# Minibinder design against a Salmonella enterica Sel1 repeat-containing family protein

Target sequence: MNHSITSHPCDNVSLAQLTELAQSGNSEAQYILGRLYNDERIDGSEEDKLSFYWLQQAAEQGHCEAQYWLGLRYKDTPTDMKDNTLALFWSEKAAQQGHRHAFNTLGWVQEGETGMAPDYAQAVAWYRKGAEQSHNLAQYNLGRMYHSGNWRRAK

Starting binder sequence: MSMREILEMAKRAETANAALAHIVQLAELASKLLEEAREAGDEEKVKEVREEFEEVLDVMLEIKRRLRRQ

Computed backbone of the complex, before any changes:
């Protein structure tokens, strides 16, 4: 840990300024704080909790990238914060705003990657939407679904 | 001042805290530009500002990470 950011008052002036901006409701600052604490996190630490908190504040204000990152955090965290329902919820919000990567996250969750029952029709639908925006990973995953035949089980 | 100009200043930062100061400047500028675009009802401009912001922020965060390792 670089202690100049967290343990020395003079070294933390910029973090304090950013935190004040976030506390005033600035969603870009909230998003950036969420990203900064994500970089510093150890699972279950205060930094981990602060990352979730600030991403949540930005996502609730409609911040597109924060919604995407928050969805990833709920999908991928190894802690008891893991929540596939919230991962879908926030990823869908980001996708509705045109976030190109959110479509792949939605497809992967719908394929049952995280313990949910698979919905292959919905997975294909999300990958197709991403592919329509020329998103390379969505195009790849759509092709993978057609090769496997899983899309035919979508009933 | 533009987001690109803030990025160029961050590229010259010598410490992680200096890079963070430029990230604060970025947050303030992006918020202003997004507010102006939304008040004008210009959704295409909102998308453009968001995309530029993410590109610039990703680079600035990487600069900060590299400076911390020094």
């Amino acid at each position: 840990m670089n202690h100049s950011i967290t343990s020395h008052p003079c070294d933390n002036v910029s973090l304090a300024q950013l935190t004040e901006l976030a506390q005033s409701g600035n969603s870009e600052a909230q998003y950036i704080l969420g990203r900064l604490y994500n970089d510093e996190r150890i699972d279950g630490s205060e930094e981990d909790k602060l990352s979730f908190y600030w991403l949540q504040q930005a996502a609730e204000q409609g911040h597109c990238e924060a919604q995407y990152w928050l969805g990833l955090r709920y999908k991928d965290t190894p802690t008891d914060m893991k929540d596939n329902t919230l991962a879908l919820f926030w990823s869908e919000k980001a996708a509705q705003q045109g976030h190109r990567h959110a479509f792949n996250t939605l497809g992967w969750v719908q394929e049952g990657e995280t313990g949910m029952a698979p919905d292959y029709a919905q997975a294909v639908a999300w990958y197709r939407k991403g592919a329509e925006q020329s998103h390379n990973l969505a195009q790849y995953n759509l092709g993978r679904m057609y090769h496997s035949g899983n899309w035919r089980r979508a009933k | 001042m533009s987001m690109r100009e803030i990025l160029e200043m961050a590229k010259r930062a010598e410490t992680a805290n200096a890079a963070l100061a430029h990230i604060v400047q970025l947050a303030e500028l992006a918020s202003k530009l997004l507010e102006e675009a939304r008040e004008a009802g210009d959704e295409e401009k909102v998308k453009e500002v968001r995309e530029e912001f993410e590109e610039v922020l990703d680079v600035m965060l990487e600069i900060k990470r590299r400076l911390r390792r020094q």

Nothing here is measured in the laboratory: every structure, and every judgement of a mutation's effect, is a computed prediction.

## Helix 2 and the surface around target Leu21

Step 1 mutates binder alanine 27 to leucine, which is predicted to weaken binding greatly. The alanine only grazes target Leu18, Asn26, Glu28, Ala29 and Ile32, whereas the leucine presses against Leu21 and Ala29. Helix 3 picks up some contacts, but binder Ile23, Arg50 and Phe53 lose their packing on target Ile32, Cys64 and Tyr31, respectively. The site probably has too little room for leucine, and the starting design remains the template for further mutations.

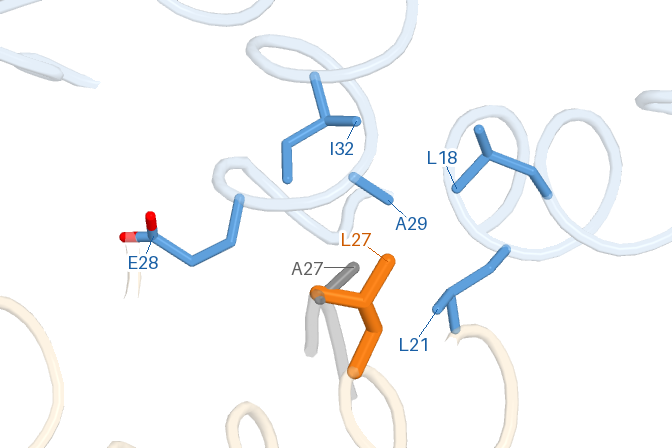
Alanine 27 to leucine near target Leu18, Leu21, Glu28, Ala29 and Ile32, with the old side chain gray, the new one orange and target residues blue. The close-ups each come from a single predicted structure, whose polar contacts are dashed; the text goes by what most predictions agree on, which may be fewer bonds.

Step 2 changes valine 24 to tyrosine and glutamate 28 to leucine, both in helix 2, for a predicted gain. The valine reaches only target Leu18, while the tyrosine ring covers Gln17, Leu18 and Leu21. Binder position 28 still rests on target Leu21, now without a charge. Binder Leu20 also trades target Ser14 and Leu15 for Leu36. Better burial of the target's leucines is a plausible cause, though the credit cannot be divided between the mutations. Both enter the template.

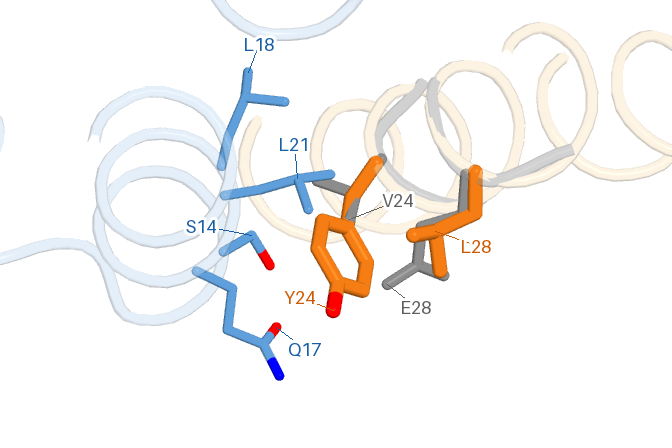
Valine 24 to tyrosine and glutamate 28 to leucine, with target Ser14, Gln17, Leu18 and Leu21.

## The middle of the interface

In step 3, leucine 34 to isoleucine in helix 2 and leucine 57 to isoleucine in helix 3 together score below the template. Position 34 keeps its contact with target Glu28, but position 57 gives up target Tyr31 and Ile32 and merely brushes Arg35. The binder shifts. Its Arg50 gains a salt bridge to target Glu28, while its Asn17, Ile23 and Tyr24 lose contacts with target Ser14, Ile32 and Leu21. Isoleucine branches closer to the backbone and may fit position 57 poorly, although either mutation could be responsible. Neither is kept.

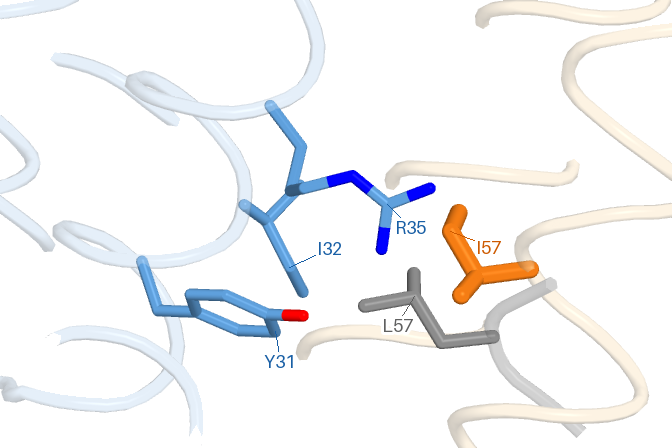
Leucine 57 to isoleucine, with target Tyr31, Ile32 and Arg35.

Step 4 pairs alanine 21 to methionine with leucine 28 to methionine, both in helix 2, and predicted binding is much weaker. Binder Ala21 lightly touches target Ser14, but its replacement finds no stable partner. Binder Met28 lies against target Leu18 instead of Leu21. The binder settles differently, making some new contacts but losing those of its Asn17, Leu20 and Ile23 with target Ser14, Leu36 and Ile32. Added bulk at position 21 or the new partner of position 28 could be the cause, and both mutations are dropped.

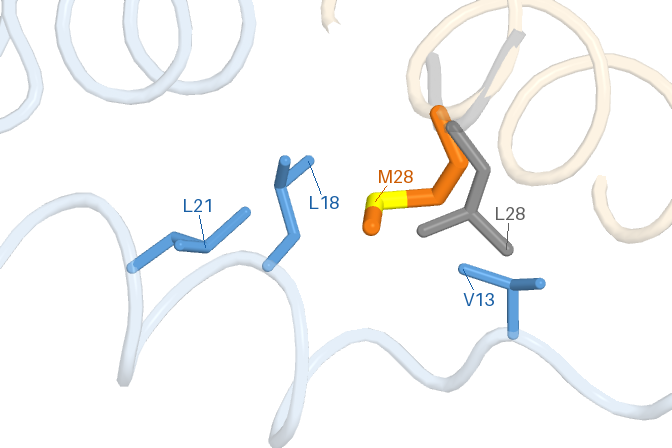
Leucine 28 to methionine, with the old binder laid onto the new pose and target Val13, Leu18 and Leu21 drawn.

Step 5 combines leucine 34 to isoleucine with phenylalanine 53 to tyrosine in helix 3, giving a large predicted loss. Binder Phe53 sits against target Glu28, Tyr31 and Ile32. The tyrosine hydrogen-bonds to Glu28 and keeps Ile32, but no longer packs on Tyr31, and binder Ile34 hardly reaches target Glu28. Binder Asn17 and Arg50 also lose contacts with target Ser14 and Cys64. The new hydrogen bond apparently fails to repay these losses, though neither mutation is isolated. The template stands.

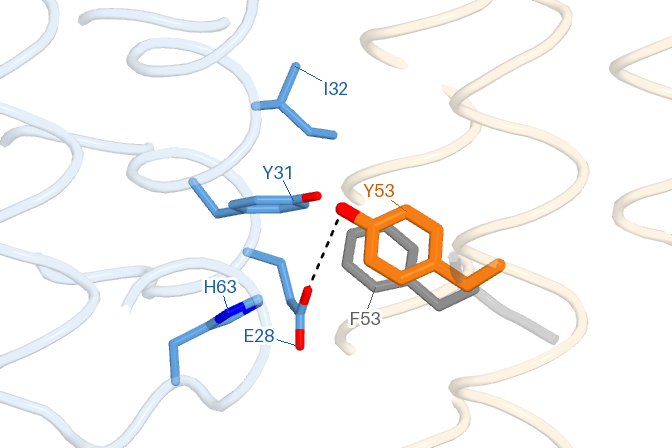
Phenylalanine 53 to tyrosine, with target Glu28, Tyr31, Ile32 and His63.

Step 6 changes only leucine 57 to methionine, and the design scores far below the template. The leucine bridges target Tyr31 and Ile32, whereas the methionine holds only Ile32. Since isoleucine also loses packing here, the patch seems to need leucine's particular shape as well as a nonpolar side chain. Leucine stays.

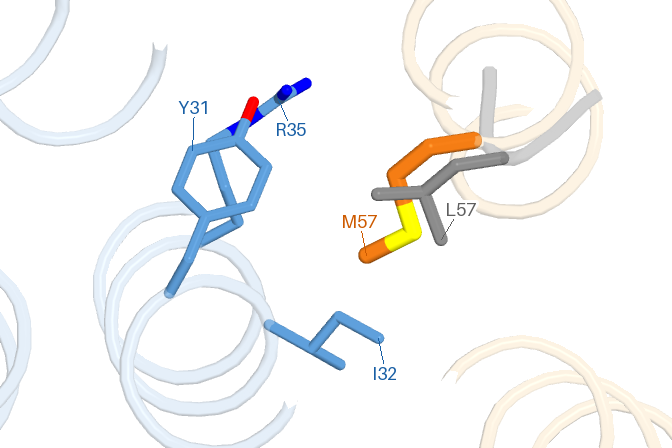
Leucine 57 to methionine, with target Tyr31, Ile32 and Arg35.

## Helix 3 along target Arg35 to Glu40

Step 7, lysine 64 to tyrosine, is predicted to strengthen binding. The lysine lies on target Leu36 and forms a salt bridge with Glu40. The tyrosine keeps only the Leu36 contact, and elsewhere binder Leu20 regains target Leu15. A rigid ring may cover Leu36 better than a flexible lysine does, and an exposed salt bridge is often worth little because water competes for both charges. Tyr64 joins the template.

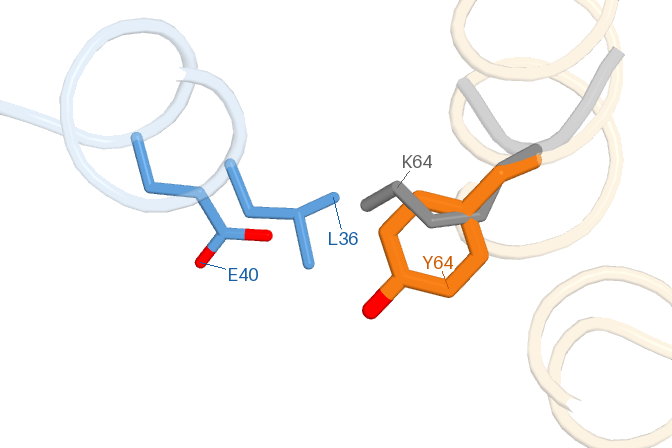
Lysine 64 to tyrosine, with target Leu36 and Glu40.

Step 8 introduces leucine 57 to methionine with aspartate 58 to tyrosine, and the result is a predicted loss. This time the methionine touches target Tyr31, Ile32 and Arg35, so lost contact with Tyr31 cannot be the whole account of how methionine fares here. Binder Asp58 forms a salt bridge with target Arg35, while the tyrosine has no lasting contact. Removing that bridge may cost something, but methionine alone already scores poorly on the previous template, so the effect of position 58 is unresolved. Both mutations are discarded.

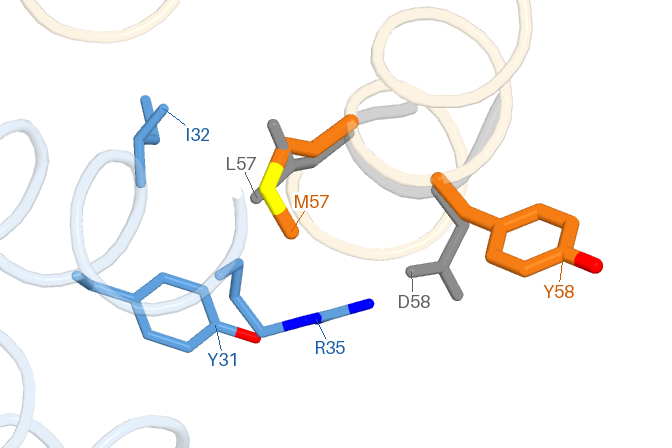
Leucine 57 to methionine and aspartate 58 to tyrosine, with target Tyr31, Ile32 and Arg35.

## Helix 2 from target Ser14 to Asn26, and the surrounding scaffold

Step 9 mutates asparagine 17 to glutamate, near the start of helix 2, and leaves predicted binding essentially unchanged. The asparagine hydrogen-bonds to both the backbone and side chain of target Ser14, and its own backbone bonds to that serine too. Glutamate loses the bond from its own backbone, but retains the others and packs against Ser14. Either polar side chain seems adequate, and the template keeps Asn17.

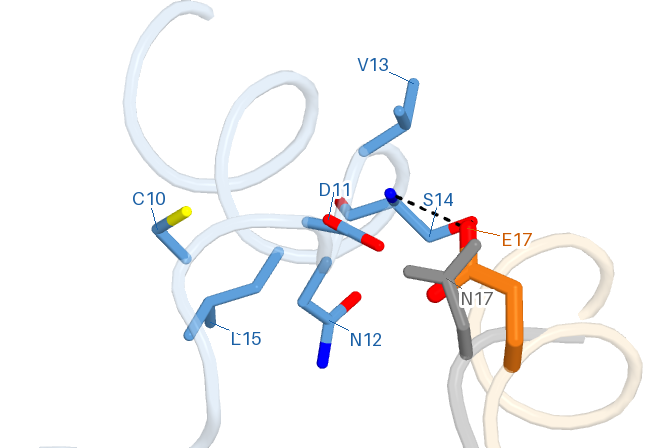
Asparagine 17 to glutamate, with target Cys10 through Leu15.

In step 10, methionine 3 to leucine in helix 1 and glutamate 14 to serine in the following loop score about level with the template. Neither position makes a steady contact with the target before or after, which probably explains the result. They are not carried forward.

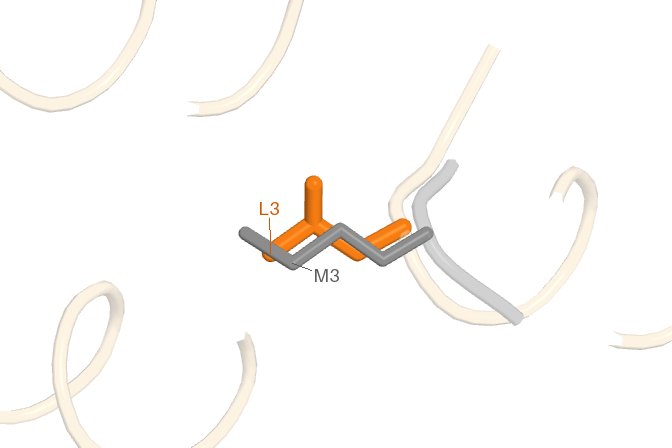
Methionine 3 to leucine, with no target residue close enough to draw.

Step 11 makes glutamate 14 to serine alone, with no appreciable predicted effect. This binder loop residue again stays clear of the target, so its charge appears unimportant to the interface. The template is unchanged.

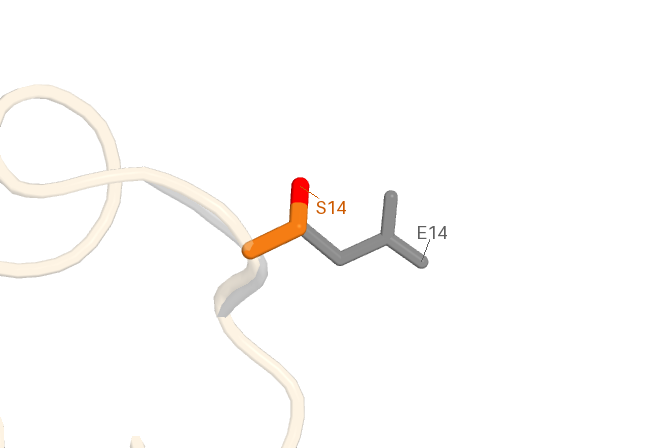
Glutamate 14 to serine, with the old binder laid onto the new pose and no target residue close enough to draw.

Step 12 couples glutamate 14 to serine with leucine 20 to alanine in helix 2, and predicted binding holds steady. Binder Ser14 remains out of contact. Binder Leu20 touches target Ser14 and Leu15, and alanine keeps only the serine, while binder Asn17 gains a hydrogen bond to the backbone of target Val13. The Leu15 contact looks dispensable, but neither mutation is adopted.

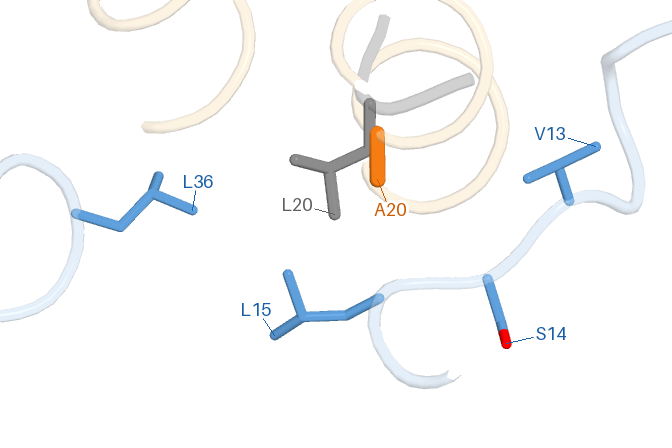
Leucine 20 to alanine, with target Val13, Ser14, Leu15 and Leu36.

Step 13 joins asparagine 17 to glutamate with serine 31 to threonine in helix 2, for neither a predicted gain nor a loss. Binder Glu17 bonds to target Ser14, now also touches Cys10, and bonds through its backbone to Asp11. Binder Thr31 preserves the serine's hydrogen bond to target Asn26, as suits another small hydroxyl side chain. The extra contacts bring no evident benefit, and the template stays.

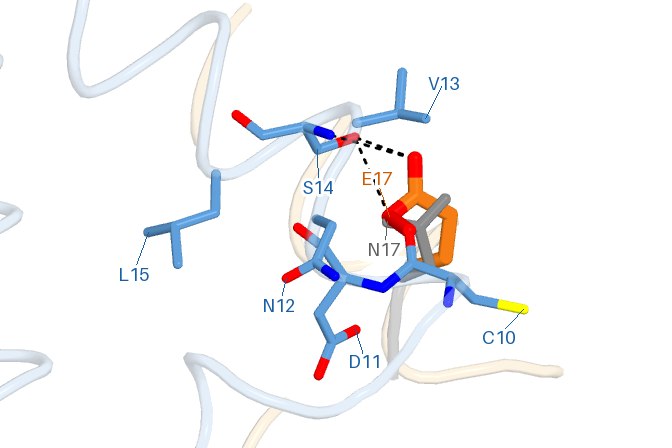
Asparagine 17 to glutamate, with target Cys10 through Leu15.

Step 14, leucine 20 to alanine by itself, scores about the same as the template. The contact with target Leu15 again disappears while that with Ser14 persists, and binder Asn17 now touches target Asp11. A large side chain seems unnecessary here, which suggests that the Leu15 contact does not account for the predicted gain in step 7. Leu20 is retained.

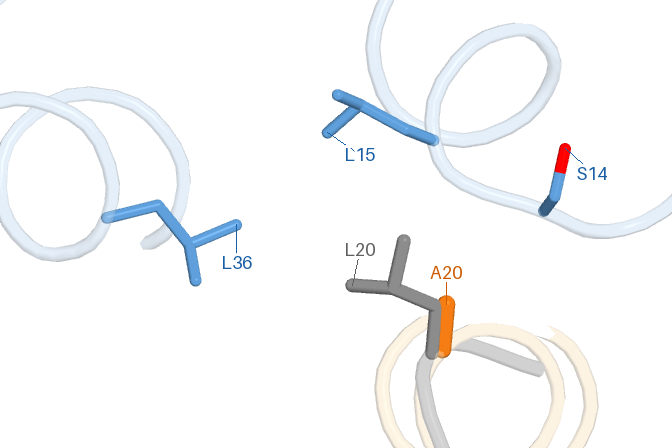
Leucine 20 to alanine, with target Ser14, Leu15 and Leu36.

Step 15 changes leucine 26 to phenylalanine in helix 2 and serine 31 to threonine, with little predicted difference. Binder Leu26 has no regular target partner, and phenylalanine only skims target Ile32. Binder Thr31 keeps the bond to target Asn26. Binder Tyr24 loses target Leu18, and binder Arg50 its bond to the backbone of target Gln97, yet the outcome does not reflect these losses. Neither mutation is kept.

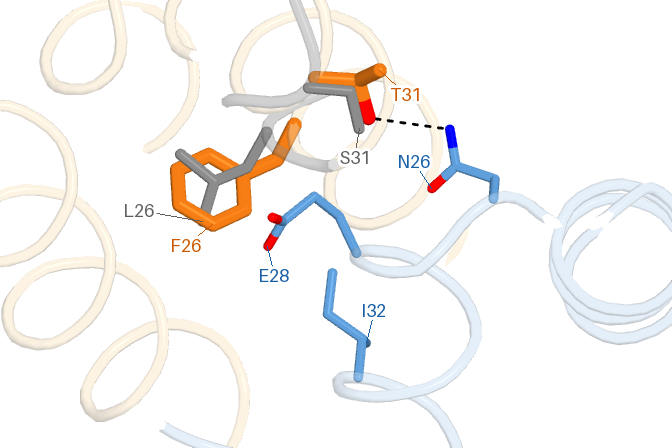
Serine 31 to threonine and leucine 26 to phenylalanine, with target Asn26, Glu28 and Ile32.

In step 16, serine 31 to threonine and valine 49 to isoleucine in helix 3 leave predicted binding where it was. The hydroxyl at position 31 still reaches target Asn26, and position 49 engages the target with neither side chain. The interface appears indifferent to the added carbons, and the template stands.

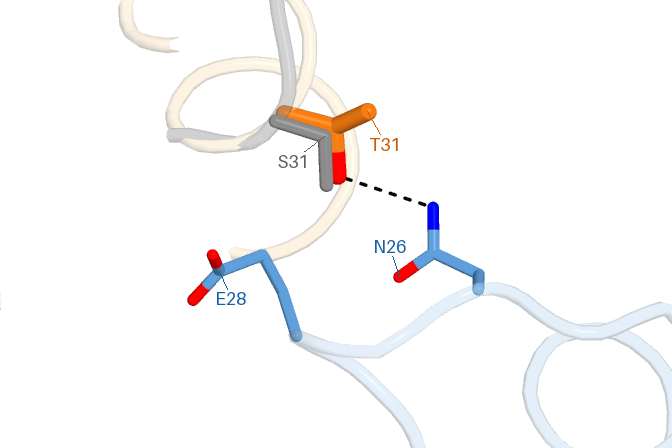
Serine 31 to threonine, with target Asn26 and Glu28.

Step 17 makes asparagine 17 to aspartate and leucine 28 to tryptophan, and the pair scores on a par with the template. Binder Asp17 reproduces the asparagine's hydrogen bonds to target Ser14, and binder Trp28 rests on target Leu21 as the leucine does. Position 28 evidently has room for a large ring, so bulk there is unlikely to explain step 4. Neither mutation is taken up.

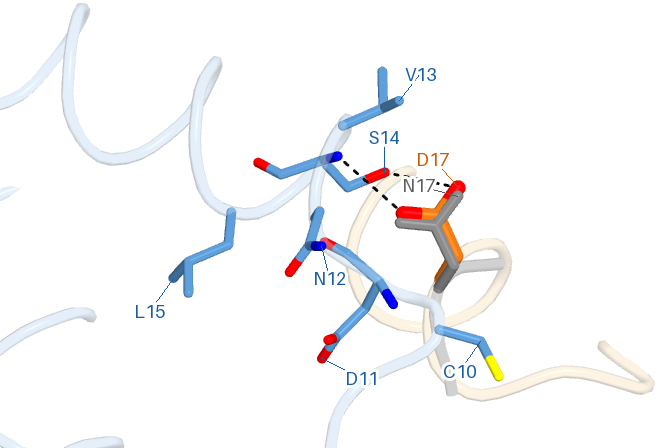
Asparagine 17 to aspartate, with target Cys10 through Leu15.

## The resulting complex

The best design is the template from step 7, carrying valine 24 to tyrosine, glutamate 28 to leucine and lysine 64 to tyrosine. It scores far above the starting design, and its interface is predicted with confidence.

Final binder sequence: MSMREILEMAKRAETANAALAHIYQLALLASKLLEEAREAGDEEKVKEVREEFEEVLDVMLEIYRRLRRQ

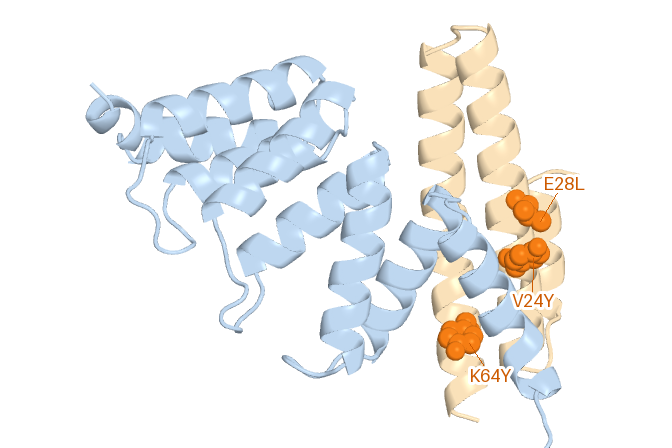
The whole final complex, with the target pale blue, the binder pale orange and the side chains that differ from the start as orange spheres.

## What the target wants from a binder

The predictions favor close nonpolar packing from two binder helices. On helix 2, they favor tyrosine at 24 over target Gln17, Leu18 and Leu21, together with leucine at 28 on target Leu21, where tryptophan also appears tolerated. Binder Ile23 meets target Ile32, and position 27 is best left as small as alanine. On helix 3, they favor Phe53 and especially Leu57 against target Tyr31 and Ile32, and a tyrosine at 64 beside Leu61 on target Leu36.

Polar contacts border this core. Binder position 17 can bond to target Ser14 with asparagine, aspartate or glutamate, and position 31 to target Asn26 with serine or threonine. Binder Glu54 and Asp58 pair with target Arg35, and binder Arg65 and Arg68 with target Asp39 and Glu40, although none of these bridges is tested alone. The substitutions tried at binder positions 3, 14, 20, 26 and 49 make little predicted difference.

The clearest changes to avoid are leucine at 27 and methionine at 57, each a large predicted loss by itself. The predictions also disfavor isoleucine at 34 combined with either isoleucine at 57 or tyrosine at 53, and methionines at both 21 and 28. A new hydrogen bond or salt bridge does not appear to make up for disturbed packing around target Tyr31 and Ile32.